The target is a 2Fe-2S ferredoxin-type domain-containing protein, possibly just one domain of it. Its binding site spans strands, loops and a short stretch of helix, and the binder is a nanobody.

Target sequence: MTDIRRADVLDPEAPDTADPRIVVIDRDGEHHRLDWEPDQSLMEVLRDNGLPILASCGGTASCATCHVFLDPQVTAELGERSEDEQELLEETESFDTARSRLSCQVERSTALDGITVTLAPEE

Starting nanobody: EVQLVESGGGLVQAGGSLRLSCAASGFTVSTYPMYWYRQAPGKEREWVAAIYLSDTTSYADSVKGRFTISRDNSKNTVYLQMNSLKPEDTAVYYCNVDALDSSGRLRDYWGQGTQVTVSS

Structure prediction before any mutation:
């Protein structure tokens, strides 16, 4: 199924607030701490670490298979979703205006250090 | 089965305070991000506050400095302390979690909501 490295699963009781790695909650409820390189989109980080994210359109924002939830404050700071991204997300059952993004549209920045990412339910 | 039950709503004068509670069952509140949302009549549901596994919190701009989200792991309960309430805070408040259902799939759960009415 996945090549997620078990040694990278975070202890939820002791996160290091200075740690820039993201925390990902997968569809099985497992928590993963992943390094995010500046040249990767969020979708690429998830896929390259073996998480079950489909990028059927190859990251061109023409499908919603890379749907994730981000912190709502961070989501607001990233700016508005494009019209295409918004339309695709609105068609999903799990769309949440405050949290939903297509991970292929999210680039690395320091505003994203240490955030929690939740994979959206498979549809 | 996951359930969320909100309580603590009521009628309060502007400038007053309320504390909302969200009692959770079927999962441990410390293992998932937990959220408060609200919905005023005729408006879309809007996010209010979040608390994460690290106890890091975040807030919508409209409530920053007035509302505080917290959790008590021993009671499996999340709270929203609301101070300096304004009439525009009038809404039904909901707590929310994405937690595993009985089949082991992550699902989006909402409580029934608790009404907060702030009179001027």
């Amino acid at each position: 199924m996945t090549d997620i490295r078990r040694a990278d699963v975070l202890d939820p009781e002791a996160p290091d607030t200075a740690d820039p790695r993201i925390v990902v909650i997968d569809r099985d409820g497992e928590h993963h701490r992943l390094d995010w390189e500046p040249d990767q989109s969020l979708m690429e980080v998830l896929r390259d670490n073996g998480l079950p994210i489909l990028a059927s359109c190859g990251g061109t924002a023409s499908c919603a298979t890379c749907h994730v939830f981000l912190d709502p404050q961070v989501t607001a700071e990233l700016g508005e979703r494009s019209e295409d991204e918004q339309e695709l997300l609105e068609e999903t059952e799990s769309f949440d205006t405050a949290r939903s993004r297509l991970s292929c549209q999210v680039e690395r920045s320091t505003a994203l250090d240490g955030i929690t990412v939740t994979l959206a339910p498979e549809e | 089965e996951v359930q969320l039950v909100e309580s603590g709503g009521g009628l309060v004068q502007a400038g007053g305070s309320l504390r909302l509670s969200c009692a959770a069952s079927g999962f441990t509140v410390s293992t998932y991000p937990m959220y408060w949302y609200r919905q005023a009549p005729g408006k879309e549901r809007e996010w209010v506050a979040a608390i994460y596994l690290s106890d890091t919190t975040s807030y919508a701009d409209s409530v920053k400095g007035r509302f505080t989200i917290s959790r008590d792991n021993s009671k499996n309960t999340v709270y929203l302390q609301m101070n300096s309430l304004k009439p525009e805070d009038t809404a039904v408040y909901y707590c929310n979690v994405d937690a595993l259902d009985s089949s082991g799939r992550l699902r989006d759960y909402w409580g029934q909501g608790t009404q907060v009415t702030v009179s001027s």

Residues are numbered sequentially along each chain, not by an antibody scheme. The target's site mixes nonpolar side chains (Ile25, Phe69, Pro72) with charged ones (Arg33, Asp71, Asp96, Arg99). All structures and binding effects described here are computed, not measured. Each design is compared with the working design, the best so far, which is initially the starting nanobody.

Q: Does Y52F, in CDR2, weaken or strengthen binding to the target?

A: It greatly weakens predicted binding. The binder's Tyr52 hydrogen-bonds to target Asp71 and rests against Asp71 and Thr116. Phenylalanine keeps the ring but lacks the hydroxyl, and the variant has no reliable binding pose. The starting design may depend on that hydrogen bond, and it remains the working design.

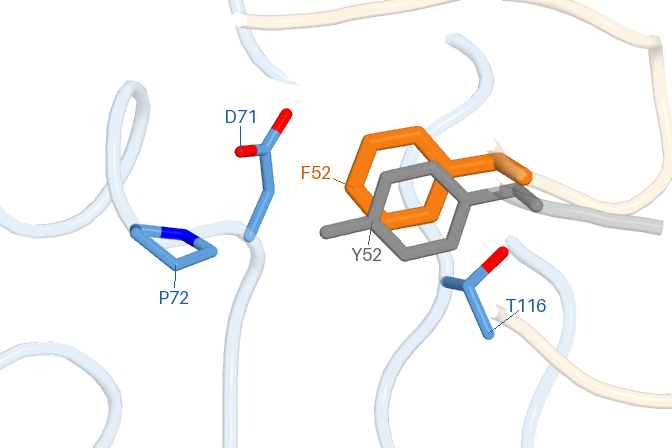
Y52F beside target Asp71, Pro72 and Thr116, with the old side chain gray, the new one orange and target residues blue. Only one of the repeated predictions is pictured each time, with dashes for its possible hydrogen bonds; the discussion ignores those that don't recur across predictions.

Q: Would the S54E+T57I+L100I variant hurt the binder's grip on the target?

A: No, it is predicted to improve it. In CDR2, Ser54 has no lasting target contact, whereas Glu54 forms a salt bridge with target Arg33. Binder position 57 makes no consistent contact as either residue, and in CDR3, Ile100 lies against target Asp28 and Gly29 as leucine did. The new charge pair could explain the gain, but no edit is isolated. All three enter the working design.

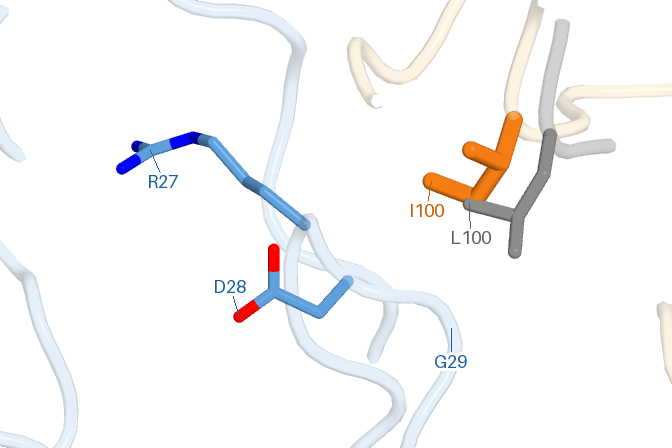
L100I beside target Arg27, Asp28 and Gly29.

Q: Does Y52F, made on this new background, leave the binder–target association less stable?

A: No, the modelled association becomes more stable. Phe52 loses the hydrogen bond to target Asp71 but still packs against Asp71 and Thr116. The binder's Tyr37 gives up its hydrogen bond to target Arg99 and settles against target Asp96. Hydrogen bonds also appear from binder Asn96 to Arg99, and from the binder's Tyr59 backbone to target Gln73.

The same edit has thus had opposite effects, perhaps because the intervening edits secure the pose enough to make the hydroxyl dispensable. Phe52 is carried forward.

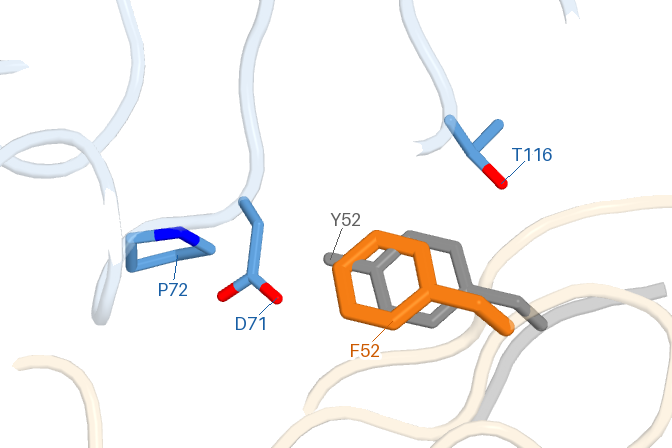
Y52F beside target Asp71, Pro72 and Thr116.

Q: Is S58L, in CDR2, a neutral change as far as binding goes?

A: No, it is predicted to be highly detrimental. The binder's Ser58 hydrogen-bonds to target Asp71 and sits against Gln73. Leucine cannot make that bond and brings nonpolar bulk to a polar spot, which may be why no convincing pose emerges. Ser58 stays.

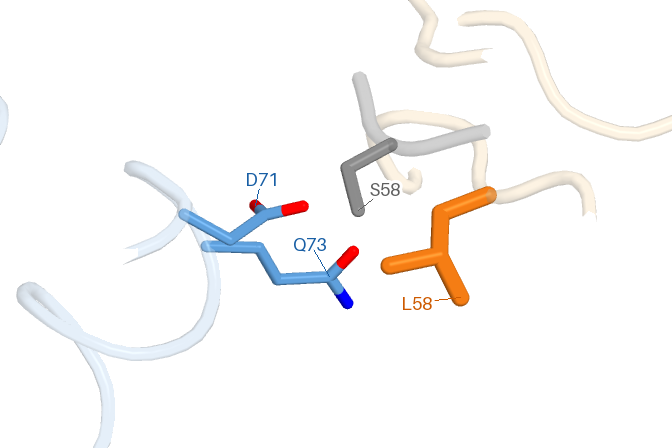
S58L beside target Asp71 and Gln73.

Q: What is the expected binding outcome of Y35E+L53R+D108E?

A: Probably much diminished binding, with no dependable pose. In the working design, Tyr35 of CDR1 packs against target Pro72 and Arg99, Leu53 of CDR2 against target His31, and Asp108 of CDR3 forms a salt bridge with Arg99. The edits replace the packing side chains with charged ones and lengthen the acid. Any could be responsible, and none is kept.

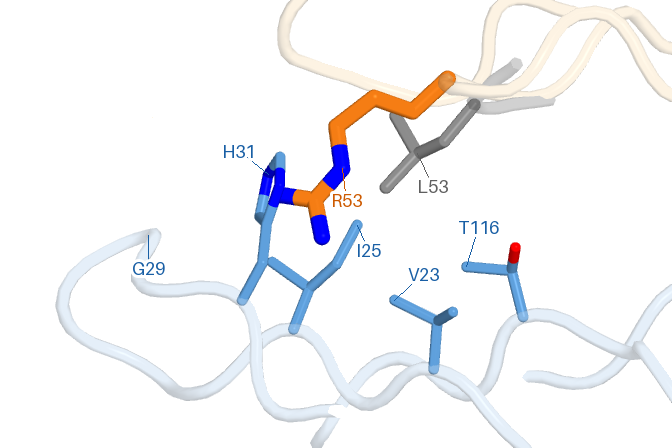
L53R, with the variant laid onto the earlier design's pose, near target Val23, Ile25, Gly29, His31 and Thr116.

Q: Does S58N weaken or strengthen binding?

A: It sharply weakens computed binding, leaving the binder without a trustworthy pose. Asparagine can hydrogen-bond, but its amide is larger than serine's hydroxyl and shaped differently. Together with the leucine result, this suggests that the spot beside target Asp71 and Gln73 needs a close fit as well as polarity. The edit is dropped.

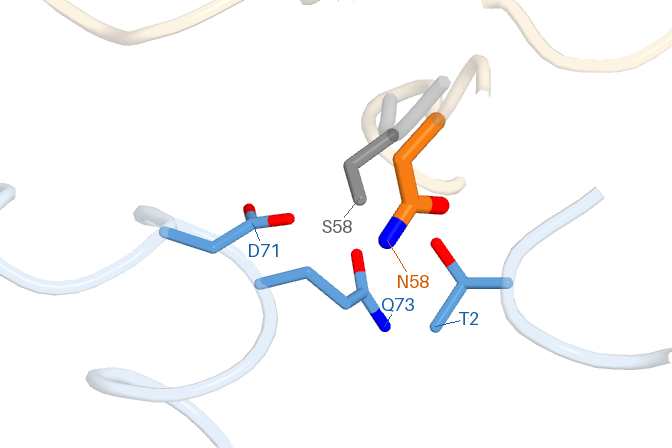
S58N beside target Thr2, Asp71 and Gln73.

Q: Would L106I, in CDR3, hurt the binder's grip?

A: No, predicted binding holds about steady. The binder's Leu106 only grazes target Arg27, Thr118, Leu119 and Pro121 in this comparison. Ile106 packs against Arg27 and makes a backbone-to-backbone hydrogen bond with it. Leucine does the same in the starting design, so isoleucine seems to offer little that is new. Leu106 is retained.

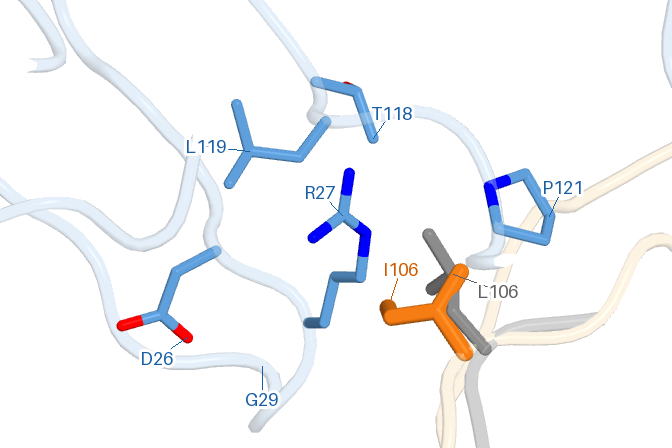
L106I among target Asp26, Arg27, Gly29, Thr118, Leu119 and Pro121.

Q: Does Y32T+Y35V+F52R make the association less stable?

A: Yes, the modelled association becomes far less stable, and no credible pose is found. The binder's Tyr32, in CDR1, only brushes target Gly29, but Tyr35 lies on target Pro72 and Arg99, and Phe52 on target Asp71 and Thr116. Removing three aromatic rings plausibly costs too much packing surface, though the blame cannot be divided. The working design is unchanged.

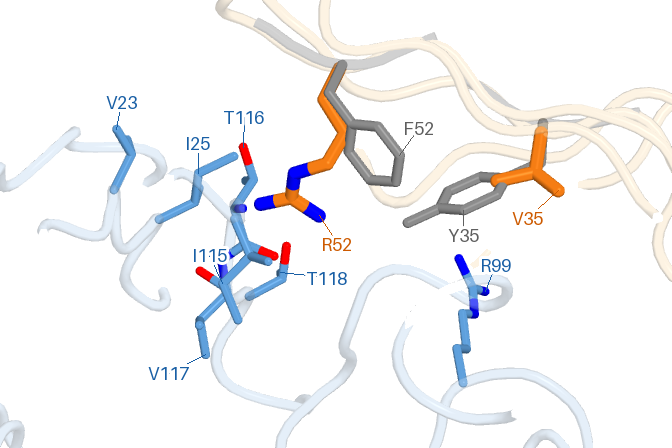
F52R and Y35V, with the variant laid onto the earlier design's pose, near target residues including Ile25, Arg99 and Thr116.

Q: Is D98L, in CDR3, neutral for binding?

A: No, it is predicted to be highly beneficial. The binder's Asp98 forms a salt bridge with target Arg99 while pressing against target Phe69. Leu98 gives up the bridge and keeps the Phe69 contact. A nonpolar side chain likely suits that aromatic ring better than a carboxylate, which is costly to remove from water, and Arg99 still has partners in binder Asn96 and Asp108. Leu98 joins the working design.

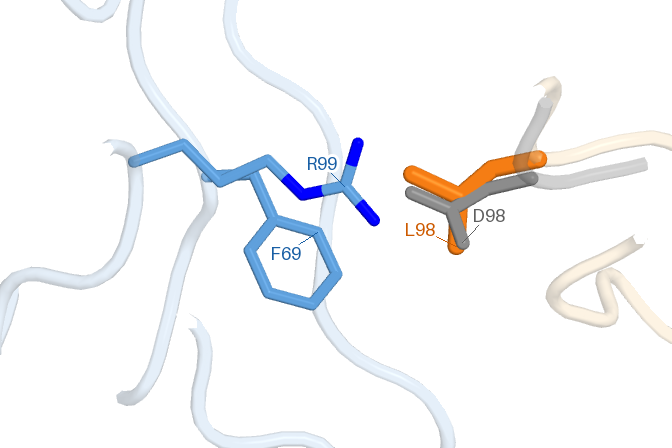
D98L beside target Phe69 and Arg99.

Q: What is the expected binding outcome of N96Y, in CDR3?

A: Probably diminished binding. Like the binder's Asn96, Tyr96 hydrogen-bonds to target Arg99, and it adds packing there, while binder Tyr37 regains its own bond to Arg99. However, binder Asp108 loses its salt bridge with Arg99, and binder Tyr32 loses contact with target Ile25. The large ring may disturb its neighbours more than it helps. Asn96 stays.

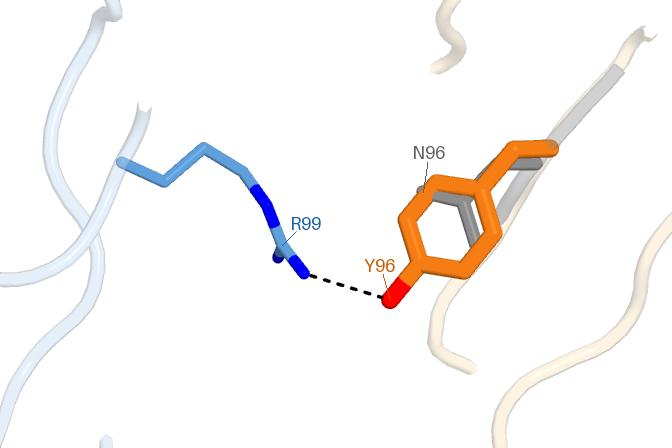
N96Y beside target Arg99.

Q: Does S102D, in CDR3, weaken or strengthen binding?

A: Neither; predicted binding is about steady. Binder position 102 has no persistent target contact as serine or aspartate, so the added charge presumably faces water. The binder's Leu53 slips away from target Val23 without evident cost. The edit is not adopted.

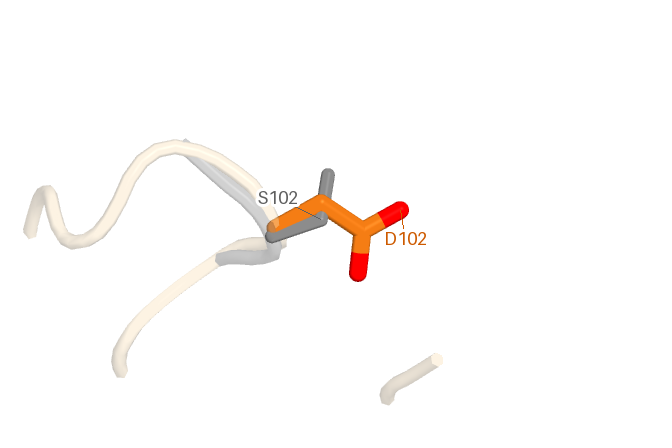
S102D, with no target residue close enough to be drawn.

Q: Would Y59L, in CDR2, hurt the binder's grip?

A: No, computed binding stays about level. Binder residue 59 hydrogen-bonds to target Gln73 through its backbone, which leucine does just as tyrosine does. That probably explains why the ring matters so little here. The working design keeps Tyr59.

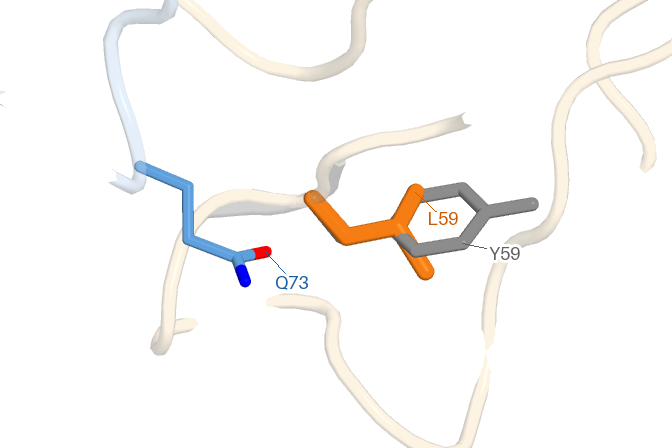
Y59L beside target Gln73.

Q: Does Y35H make the association less stable?

A: Yes, it is predicted to be much less stable, with no reliable pose. Histidine is smaller and more polar than tyrosine, and may be unable to cover target Pro72 and Arg99 as the binder's Tyr35 does. This design isolates position 35, suggesting that losing Tyr35 could alone account for the earlier combined results with glutamate and valine. Tyr35 remains.

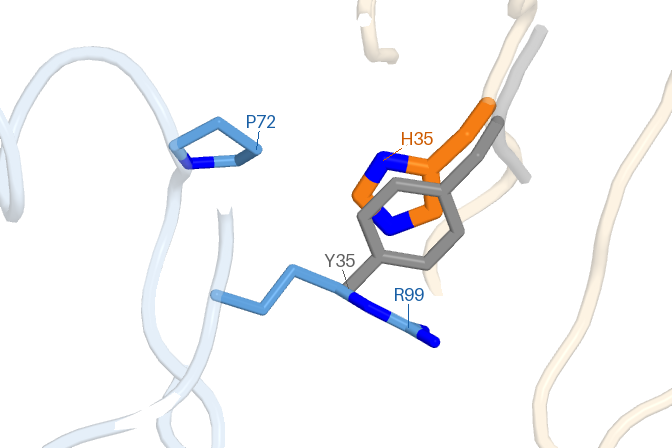
Y35H beside target Pro72 and Arg99.

Q: Is S58R a neutral change for binding?

A: No, it is severely detrimental in the model, and no convincing pose is obtained. Arginine could in principle pair with target Asp71, but it is much longer than the binder's Ser58. Nonpolar, polar and charged replacements have all fared badly, and all are larger than serine, which points to limited room beside target Asp71 and Gln73. Ser58 is kept.

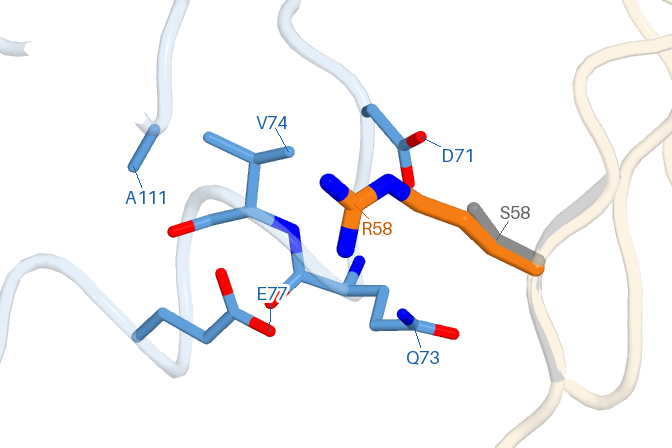
S58R, with the variant laid onto the earlier design's pose, near target Asp71, Gln73, Val74, Glu77 and Ala111.

Q: What is the expected binding outcome of E54K+L98I+I100L?

A: Probably unchanged binding. The binder's Glu54 salt bridge to target Arg33 disappears, and Lys54 instead touches target Asp16, with its positive charge close to Arg33. Binder Ile98 keeps the contact with target Phe69 and also reaches Arg99, while binder Leu100 covers target Asp28 and Gly29 as isoleucine did. The bridge appears dispensable here, although gains and losses could be cancelling. None of these edits is carried forward.

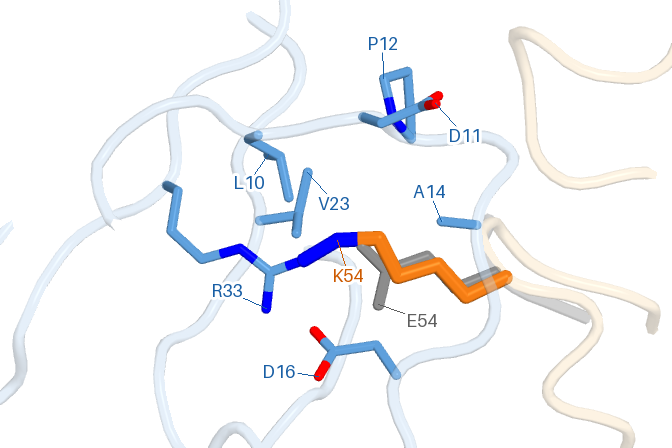
E54K, with the old binder laid onto the new pose, near target residues including Asp16, Val23 and Arg33.

Q: Does T31A, in CDR1, weaken or strengthen binding?

A: Neither; modelled binding is about the same. The binder's Thr31 hydrogen-bonds to target His31 through its backbone, and alanine preserves that bond, which likely explains the tolerance. Binder Tyr32 and Leu53 lose their contacts with target Ile25 and Val23, respectively, at no clear cost. Thr31 stays.

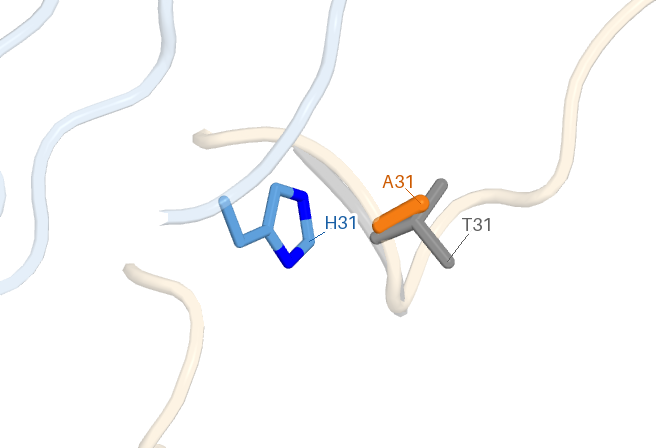
T31A beside target His31.

The best design overall carries Y52F+S54E+T57I+D98L+L100I. It is predicted to bind far better than the starting nanobody, and its interface is modelled with confidence.

Final nanobody: EVQLVESGGGLVQAGGSLRLSCAASGFTVSTYPMYWYRQAPGKEREWVAAIFLEDTISYADSVKGRFTISRDNSKNTVYLQMNSLKPEDTAVYYCNVLAIDSSGRLRDYWGQGTQVTVSS

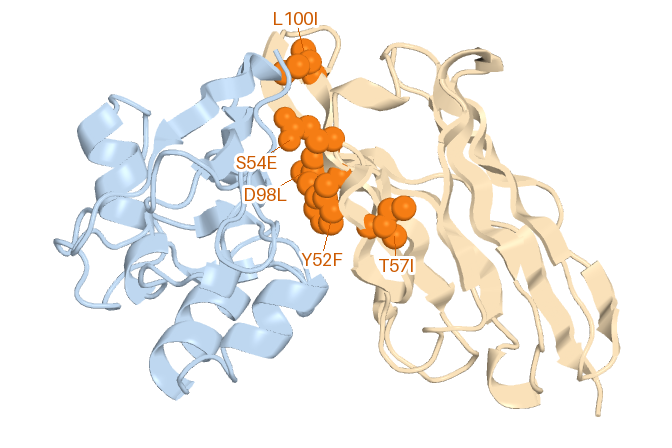
The whole final complex, with the target pale blue, the binder pale orange and side chains that differ from the start as orange spheres.

The predictions favor a binder that places Tyr35 against target Pro72 and Arg99, the small hydroxyl of Ser58 at target Asp71, and a branched nonpolar residue at position 98 against target Phe69. They also favor an aromatic ring at binder position 52, with phenylalanine preferred only once S54E+T57I+L100I is present. Binder Asn96 and Asp108 supply polar partners for target Arg99. Framework Tyr37 and Trp47 meet target Asp96 and the Pro72 region, respectively, but their importance is untested.

There appears to be more freedom at binder positions 31 and 59, which bond through the backbone, at 102, which makes no lasting contact, and at 100 and 106, which take leucine or isoleucine. Binder Glu54 complements target Arg33 but may not be essential. The predictions argue against enlarging the binder's Ser58, replacing its Tyr35, crowding target Arg99 with a bulky residue at binder position 96, or setting an acid against target Phe69, even when it gains a salt bridge.